Nanobody variants against an ArsR family transcriptional regulator

The target was an ArsR family transcriptional regulator from Gammaproteobacteria: MFALKGVLRADTQEKILIYLLTRESGYGSEIAAFYSVAVNPVQKQLARLESDGVVVSHLVGKVRVFQLNPRYPFLEPLKLLLKAALNAYPPALSQALLIKRTRPRQAGKPLVAARTTEE

The starting nanobody, numbered sequentially along the chain, was: DVQLVESGGGLVQPGGSLRLSCAASGFTIRDYSMGWFRQAPGKEREFIGTIDGSIIMTWYAVSEKGRFTISRDNSKNTLYLQMNSLRPEDTAVYYCARSRRRYEGGDYHYWGQGTLVTVSS

This is the structural model for those sequences.
């Protein structure tokens, strides 16, 4: 899973960047939980990435949520590098990153959106 | 009042093409991860591809082998799936889906009713 060894110093950086590329946003504890790793190293790397302008964060309630910085000058090359790295991952991991949850529909029944079906 | 309405399904011959549309209301599609999924009779729902809202990445399932293209028209609040080189195994009900929250990929919570695509000679 550490496909960028030799370019990135720590696999925690790659883990965070891949998560934010595929999930668009995340906070430290959920990123750590996805990879089954300790939260403190993830929080430290998120703070460093934000300080260097690679990610940005916002408060959503009491949780600080991180995203890739849309104004990062090297965002487009970074996206390409990370996508190439993701393509080298085992397919099961790549799919788990891209699809966290879907609500299965029963065969032959329309899916009803939760917020639009209160009538 | 989130609604997603798929259209454009129908009967098509093998090798043909079809463009599906997903008209969205109650939210701005630009801000959300959107996806296309399908379900063949007796099978589990299958991921086809997604387009994110924050950094404009598109992702496709390996099984579609470059035959499908996701796009959106923000002015019409509509998501599209262009399907080329269709084969009988593409026969399924096709669904569009939206992520639960803005700028949150992977958790597809809102779904349309689906549009049937049948590929047969």
């Amino acid at each position: 899973m550490f496909a960028l060894k030799g370019v990135l110093r720590a696999d925690t950086q790659e883990k965070i960047l891949i998560y934010l590329l595929t999930r668009e946003s995340g906070y430290g504890s959920e990123i750590a939980a996805f990879y089954s790793v300790a939260v403190n190293p993830v929080q430290k790397q998120l703070a460093r990435l934000e300080s260097d302008g690679v990610v940005v964060s916002h408060l959503v309630g009491k949780v600080r949520v991180f995203q890739l910085n849309p104004r990062y000058p090297f965002l487009e090359p970074l996206k390409l590098l990370l996508k190439a790295a993701l393509n080298a991952y085992p397919p099961a991991l790549s799919q788990a990153l891209l699809i966290k949850r879907t609500r299965p529909r029963q065969a032959g029944k329309p899916l009803v959106a939760a917020r639009t079906t209160e009538e | 009042d989130v609604q997603l309405v798929e259209s454009g399904g129908g009967l098509v011959q093998p090798g043909g093409s079809l463009r599906l549309s997903c008209a969205a209301s109650g939210f701005t599609i630009r801000d959300y991860s959107m996806g296309w999924f399908r379900q063949a009779p007796g099978k589990e729902r299958e991921f086809i591809g997604t387009i994110d809202g924050s950094i404009i990445m598109t992702w496709y399932a390996v099984s579609e082998k470059g035959r499908f293209t996701i796009s959106r028209d923000n002015s019409k609040n509509t998501l599209y799936l262009q399907m080329n080189s269709l084969r009988p195994e593409d026969t399924a009900v096709y669904y569009c889906a939206r992520s639960r929250r803005r700028y949150e990929g992977g958790d597809y919570h809102y779904w349309g009713q689906g549009t049937l695509v049948t590929v047969s000679s």

Every structure, gain, loss and tie described here was predicted by computation, not measured.

1. The nanobody replacements W59->V/Y103->K/E104->R scored far below the starting design, which remained the working design. In CDR2, W59 had rested against target L21, T22, K83, L86 and L98, a patch that valine was probably too small to cover. No reliable pose emerged, however, and the two CDR3 replacements may have shared the blame.

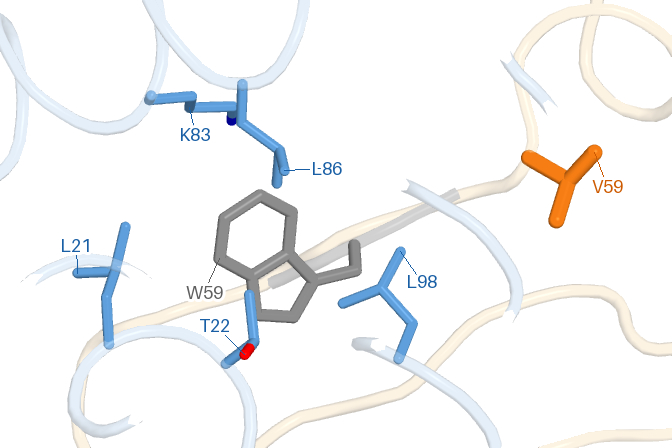
W59->V overlaid on the earlier pose, with the old side chain gray, the new one orange, and target L21, T22, K83, L86 and L98 blue. These views use one predicted model apiece and draw its polar contacts as dashes; the text goes by what most predictions agree on, which may be fewer bonds.

2. I56->D/M57->F, both in CDR2, was computed to be strongly unfavorable. M57 had lain against target L21 and K79, while I56 only grazed that lysine. The variant could not be placed with confidence, leaving the separate effects of the new charge and ring unknown.

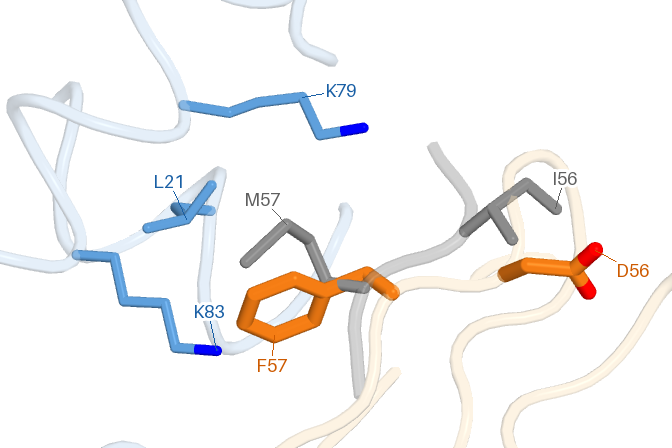
I56->D/M57->F on the earlier pose, beside target L21, K79 and K83.

3. S54->G/D107->G/Y110->F underperformed heavily in silico. S54 had hydrogen-bonded to target E24, D107 had leaned on target R101, and Y110 had been peripheral. The glycines removed two contacting side chains and may have loosened their loops, though there was no dependable model to show it.

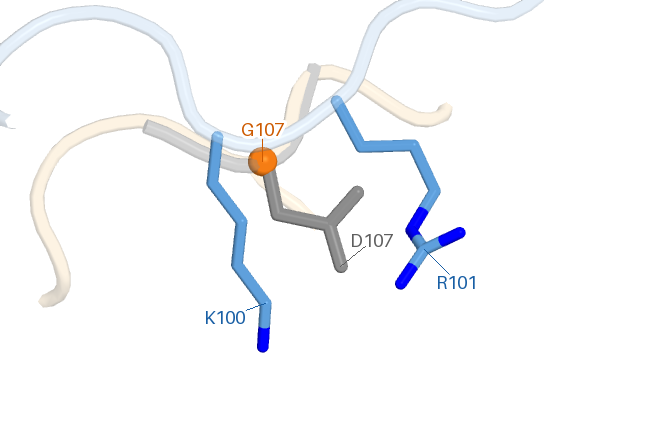
D107->G on the earlier pose, near target K100 and R101.

4. D52->G/T58->Y scored about level with the working design and was not kept. Glycine removed a negative charge close to target E24, and the tyrosine only brushed target K83 and N87. The nanobody shifted, losing a hydrogen bond from S54 to target E24 and another from the I55 backbone to target K79. Those losses may have cancelled any relief from repulsion.

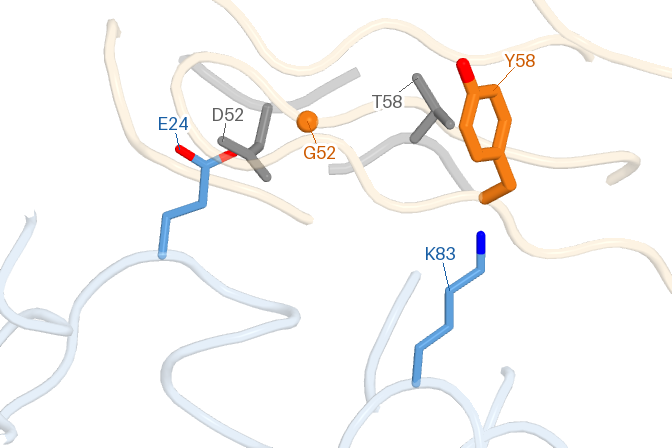
D52->G/T58->Y with target E24 and K83.

5. S33->K/T58->W scored far below the working design. S33, in CDR1, had made only faint contact with target E24, as had T58 with target K83. The variant's placement was uncertain, and these sparse contacts did not explain the drop.

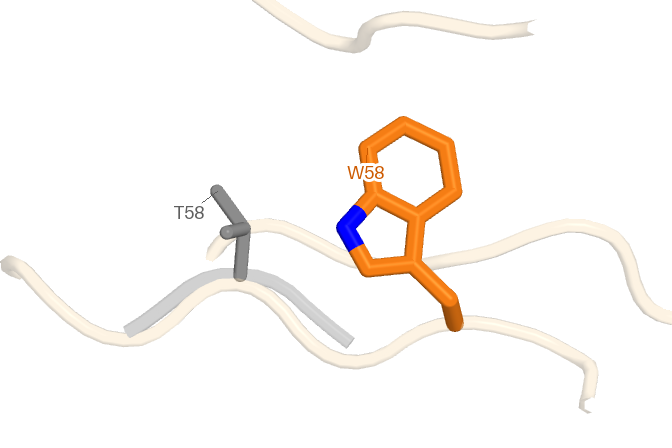
T58->W on the earlier pose, with no target residue close enough to draw.

6. The CDR3 pair Y103->L/E104->S was computed to be highly unfavorable. Y103 had hydrogen-bonded to target S25 through its backbone, and E104 had skimmed the same target loop. Leucine could in principle keep a backbone bond, so altered loop shape was a possible cause, but no trustworthy pose was available to check.

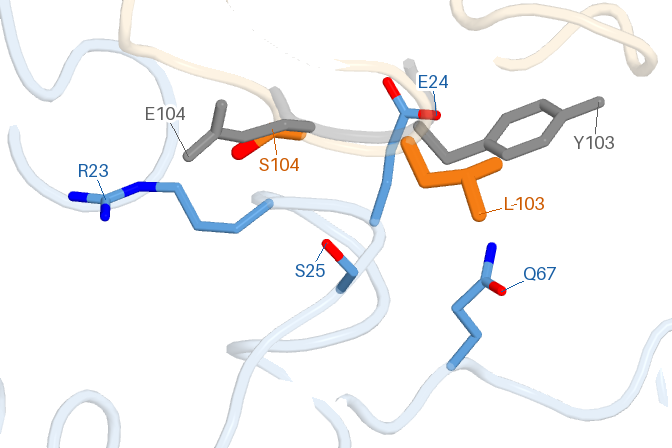
Y103->L/E104->S on the earlier pose, by target R23, E24, S25 and Q67.

7. S33->A/D52->R/G106->A was computed to be roughly neutral and was not carried forward. R52 hydrogen-bonded to the backbone of target T22 and L98, while A33 still hardly met the target. A106 nestled against target R23, L98, I99 and K100 but gave up glycine's backbone bond to target R101. The pose moved and the same two CDR2 hydrogen bonds broke as in trial 4, so gains and losses apparently balanced.

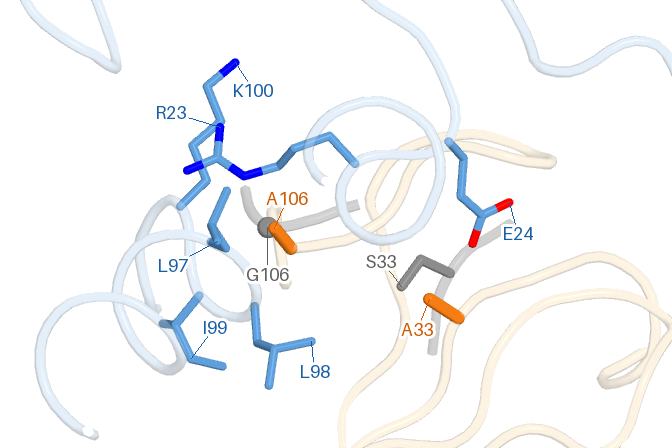
S33->A/G106->A with target R23, E24 and L97 to K100.

8. With M57->Y/D107->W, the nanobody greatly underperformed in silico. Large rings replaced the methionine beside target L21 and K79 and the aspartate beside target R101. Either might have fitted poorly, but without a credible pose the cause stayed open.

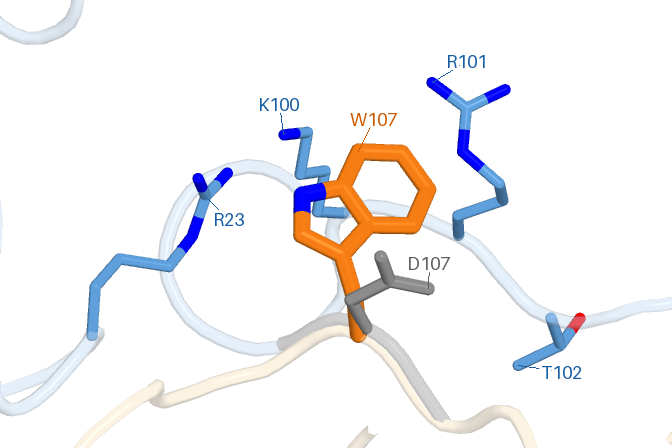
D107->W on the earlier pose, among target R23, K100, R101 and T102.

9. D52->G/I56->D scored far above the working design and took its place. G52 removed the acid facing target E24, and D56 made no lasting target contact. Nearby, I55 gained contact with target E24 while M57 left target L21. Relief of charge repulsion was a plausible reason, perhaps masked by accompanying changes in trials 4 and 7. Neither replacement could take sole credit, since each had brought no gain with a different partner.

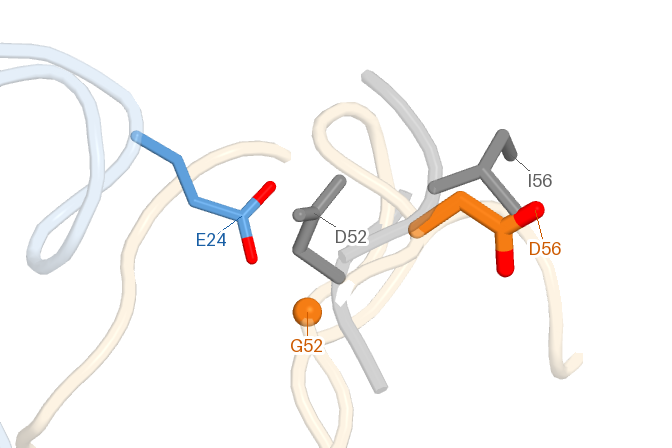
D52->G/I56->D with target E24.

10. E104->W/H109->W fell far below the new working design in silico. E104 had only skirted target R23, E24 and S25, and H109 had just reached target R105. No convincing complex was modelled, and such light contacts gave little explanation.

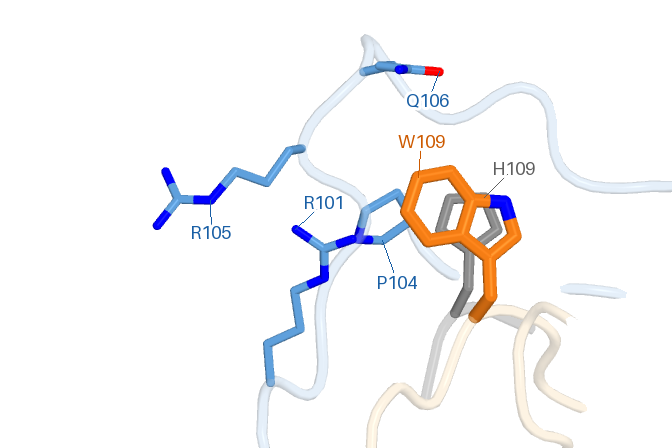
H109->W near target R101, P104, R105 and Q106.

11. S54->R/Y108->L was computed to be unfavorable by a wide margin. R54 kept the backbone bond to target E24 but lost serine's side-chain bond. L108 lost both tyrosine's packing against target I99 and its backbone bond to target R101. In the shifted pose, G106 also lost its bond to target R101 and W111 left target T102, suggesting that the pairing along this target loop had loosened.

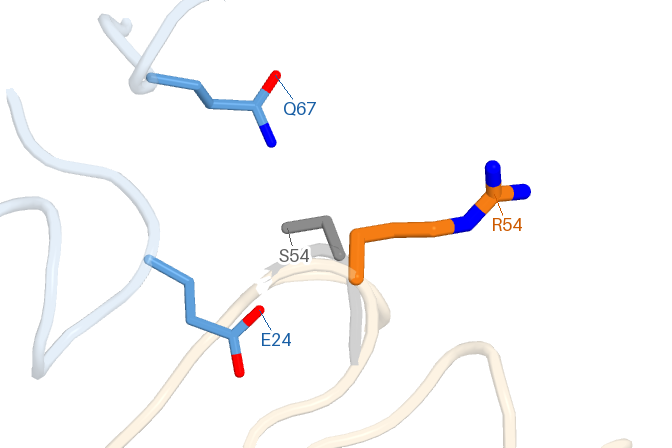
S54->R with target E24 and Q67.

12. Y103->D/D107->E scored below the working design. D103 retained the backbone bond to target S25 but brought a negative charge near target E24. E107 formed a salt bridge with target K100, yet the nanobody moved, parting I55 from target L21 and breaking the Y108 backbone bond to target R101. The repulsion and lost contacts probably outweighed the new bridge.

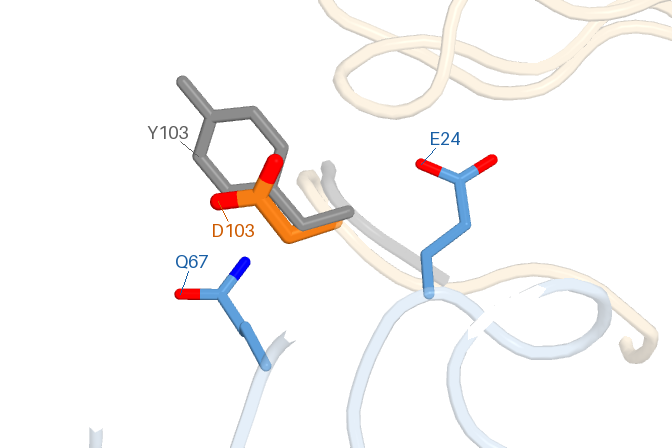
Y103->D beside target E24 and Q67.

13. E104->G/G106->P underperformed severely in silico. The G106 backbone had hydrogen-bonded to the backbone of target K100 and R101. Proline lacks an amide hydrogen and restricts backbone angles, so it could have disrupted that pairing, although the pose was uncertain and G104 may have contributed.

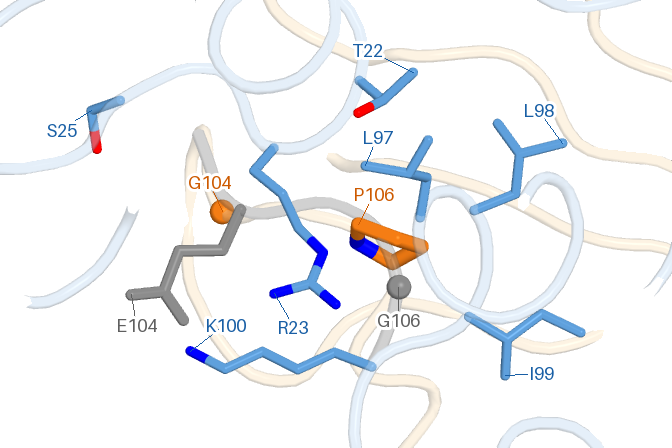
E104->G/G106->P with target T22, R23, S25 and L97 to K100.

14. The computed effect of Y103->N/G106->M was very unfavorable. Both original residues had bonded to target loops through their backbones, and the variant found no well-defined pose. Methionine may have been too large where alanine had been accommodated in trial 7, but the loss of the tyrosine could also have mattered.

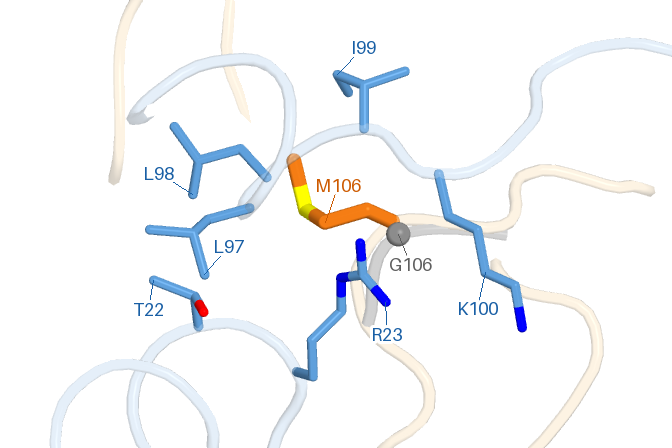
G106->M on the earlier pose, near target T22, R23 and L97 to K100.

15. S33->R/M57->F/H109->E outperformed the working design in silico, and all three replacements were kept. Where serine had scarcely reached target E24, R33 formed a salt bridge with it and hydrogen-bonded to the backbone of target L21 and T22. M57 had lain against target K79 and K83, whereas F57 covered target L21, T22, K83 and L98. E109 turned a glancing contact with target R105 into a salt bridge. As the pose adjusted, I55 settled against target L68, L75 and K79, though G53 lost its bond to target E24 and W59 left target L21. Matched charges and fuller packing likely combined, but no replacement was tested alone. D56 and F57 had fared badly together in trial 2, so their effect seemed to depend on the surrounding sequence.

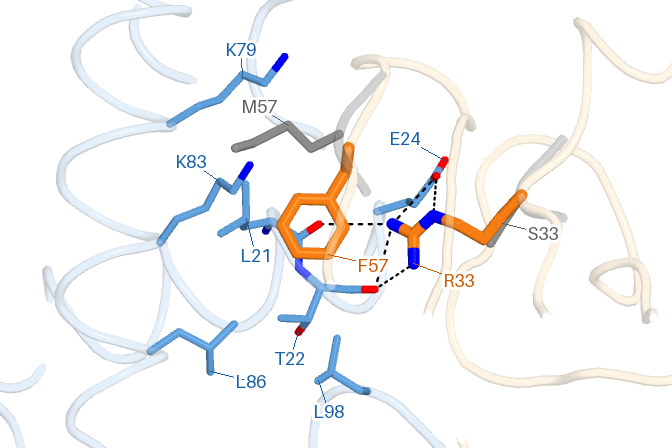
S33->R/M57->F with target L21, T22, E24, K79, K83, L86 and L98.

16. R33->V/G53->R/F57->Y scored far below the working design. Valine could not reproduce the R33 salt bridge to target E24, R53 added bulk near that glutamate, and Y57 added a hydroxyl to a ring that had lain against target L21 and L98. Any of these could have hurt, and the complex was too uncertain to distinguish them.

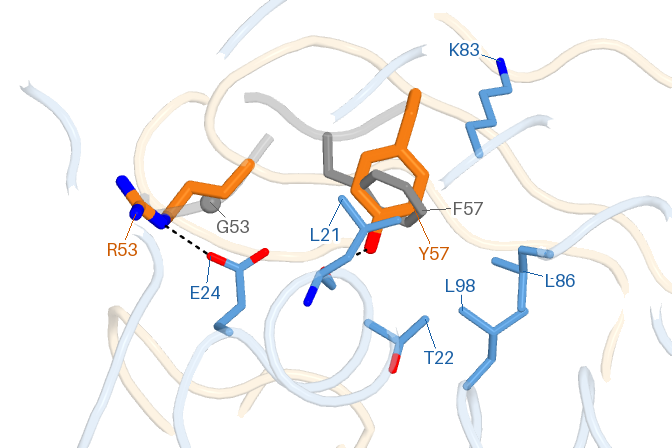
G53->R/F57->Y with target L21, T22, E24, K83, L86 and L98.

The best design overall came from trial 15 and carried S33->R/D52->G/I56->D/M57->F/H109->E. It scored far above the start and had a confidently predicted interface. Its sequence was: DVQLVESGGGLVQPGGSLRLSCAASGFTIRDYRMGWFRQAPGKEREFIGTIGGSIDFTWYAVSEKGRFTISRDNSKNTLYLQMNSLRPEDTAVYYCARSRRRYEGGDYEYWGQGTLVTVSS

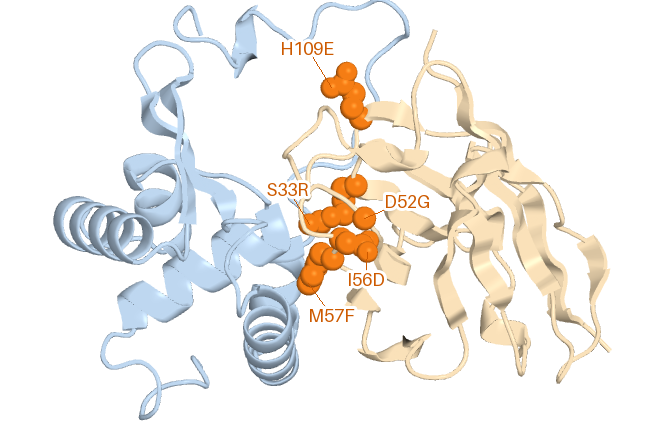
The final complex, with the target pale blue, the nanobody pale orange and side chains that differ from the start as orange spheres.

Against this target, the predictions favored complementary charges. Around target E24, that meant arginine at nanobody position 33, a small hydrogen-bonding serine at 54, and no acid at 52 or 103. The basic target residues R101 and K100 lay in the same loop as target R105, and the nanobody's acidic D107 and E109 formed salt bridges with target R101 and R105, respectively.

The favored packing came from hydrophobic I55 and aromatic F57 and W59, spread over target helix residues including L21, K79, K83, L86 and L98. Framework F37, F47 and W111 added rings along target L98, I99, T102 and P104. CDR3 worked largely through its backbone, with Y103 and G105 bonding to target S25 and R23, G106 to target K100 and R101, and Y108 to target R101.

The predictions disfavored variants that shrank nanobody W59 or Y108, replaced S54 or Y103, put tyrosine at 57, or put proline or methionine at 106. Because every trial combined replacements, these preferences were best supported for the combinations tried.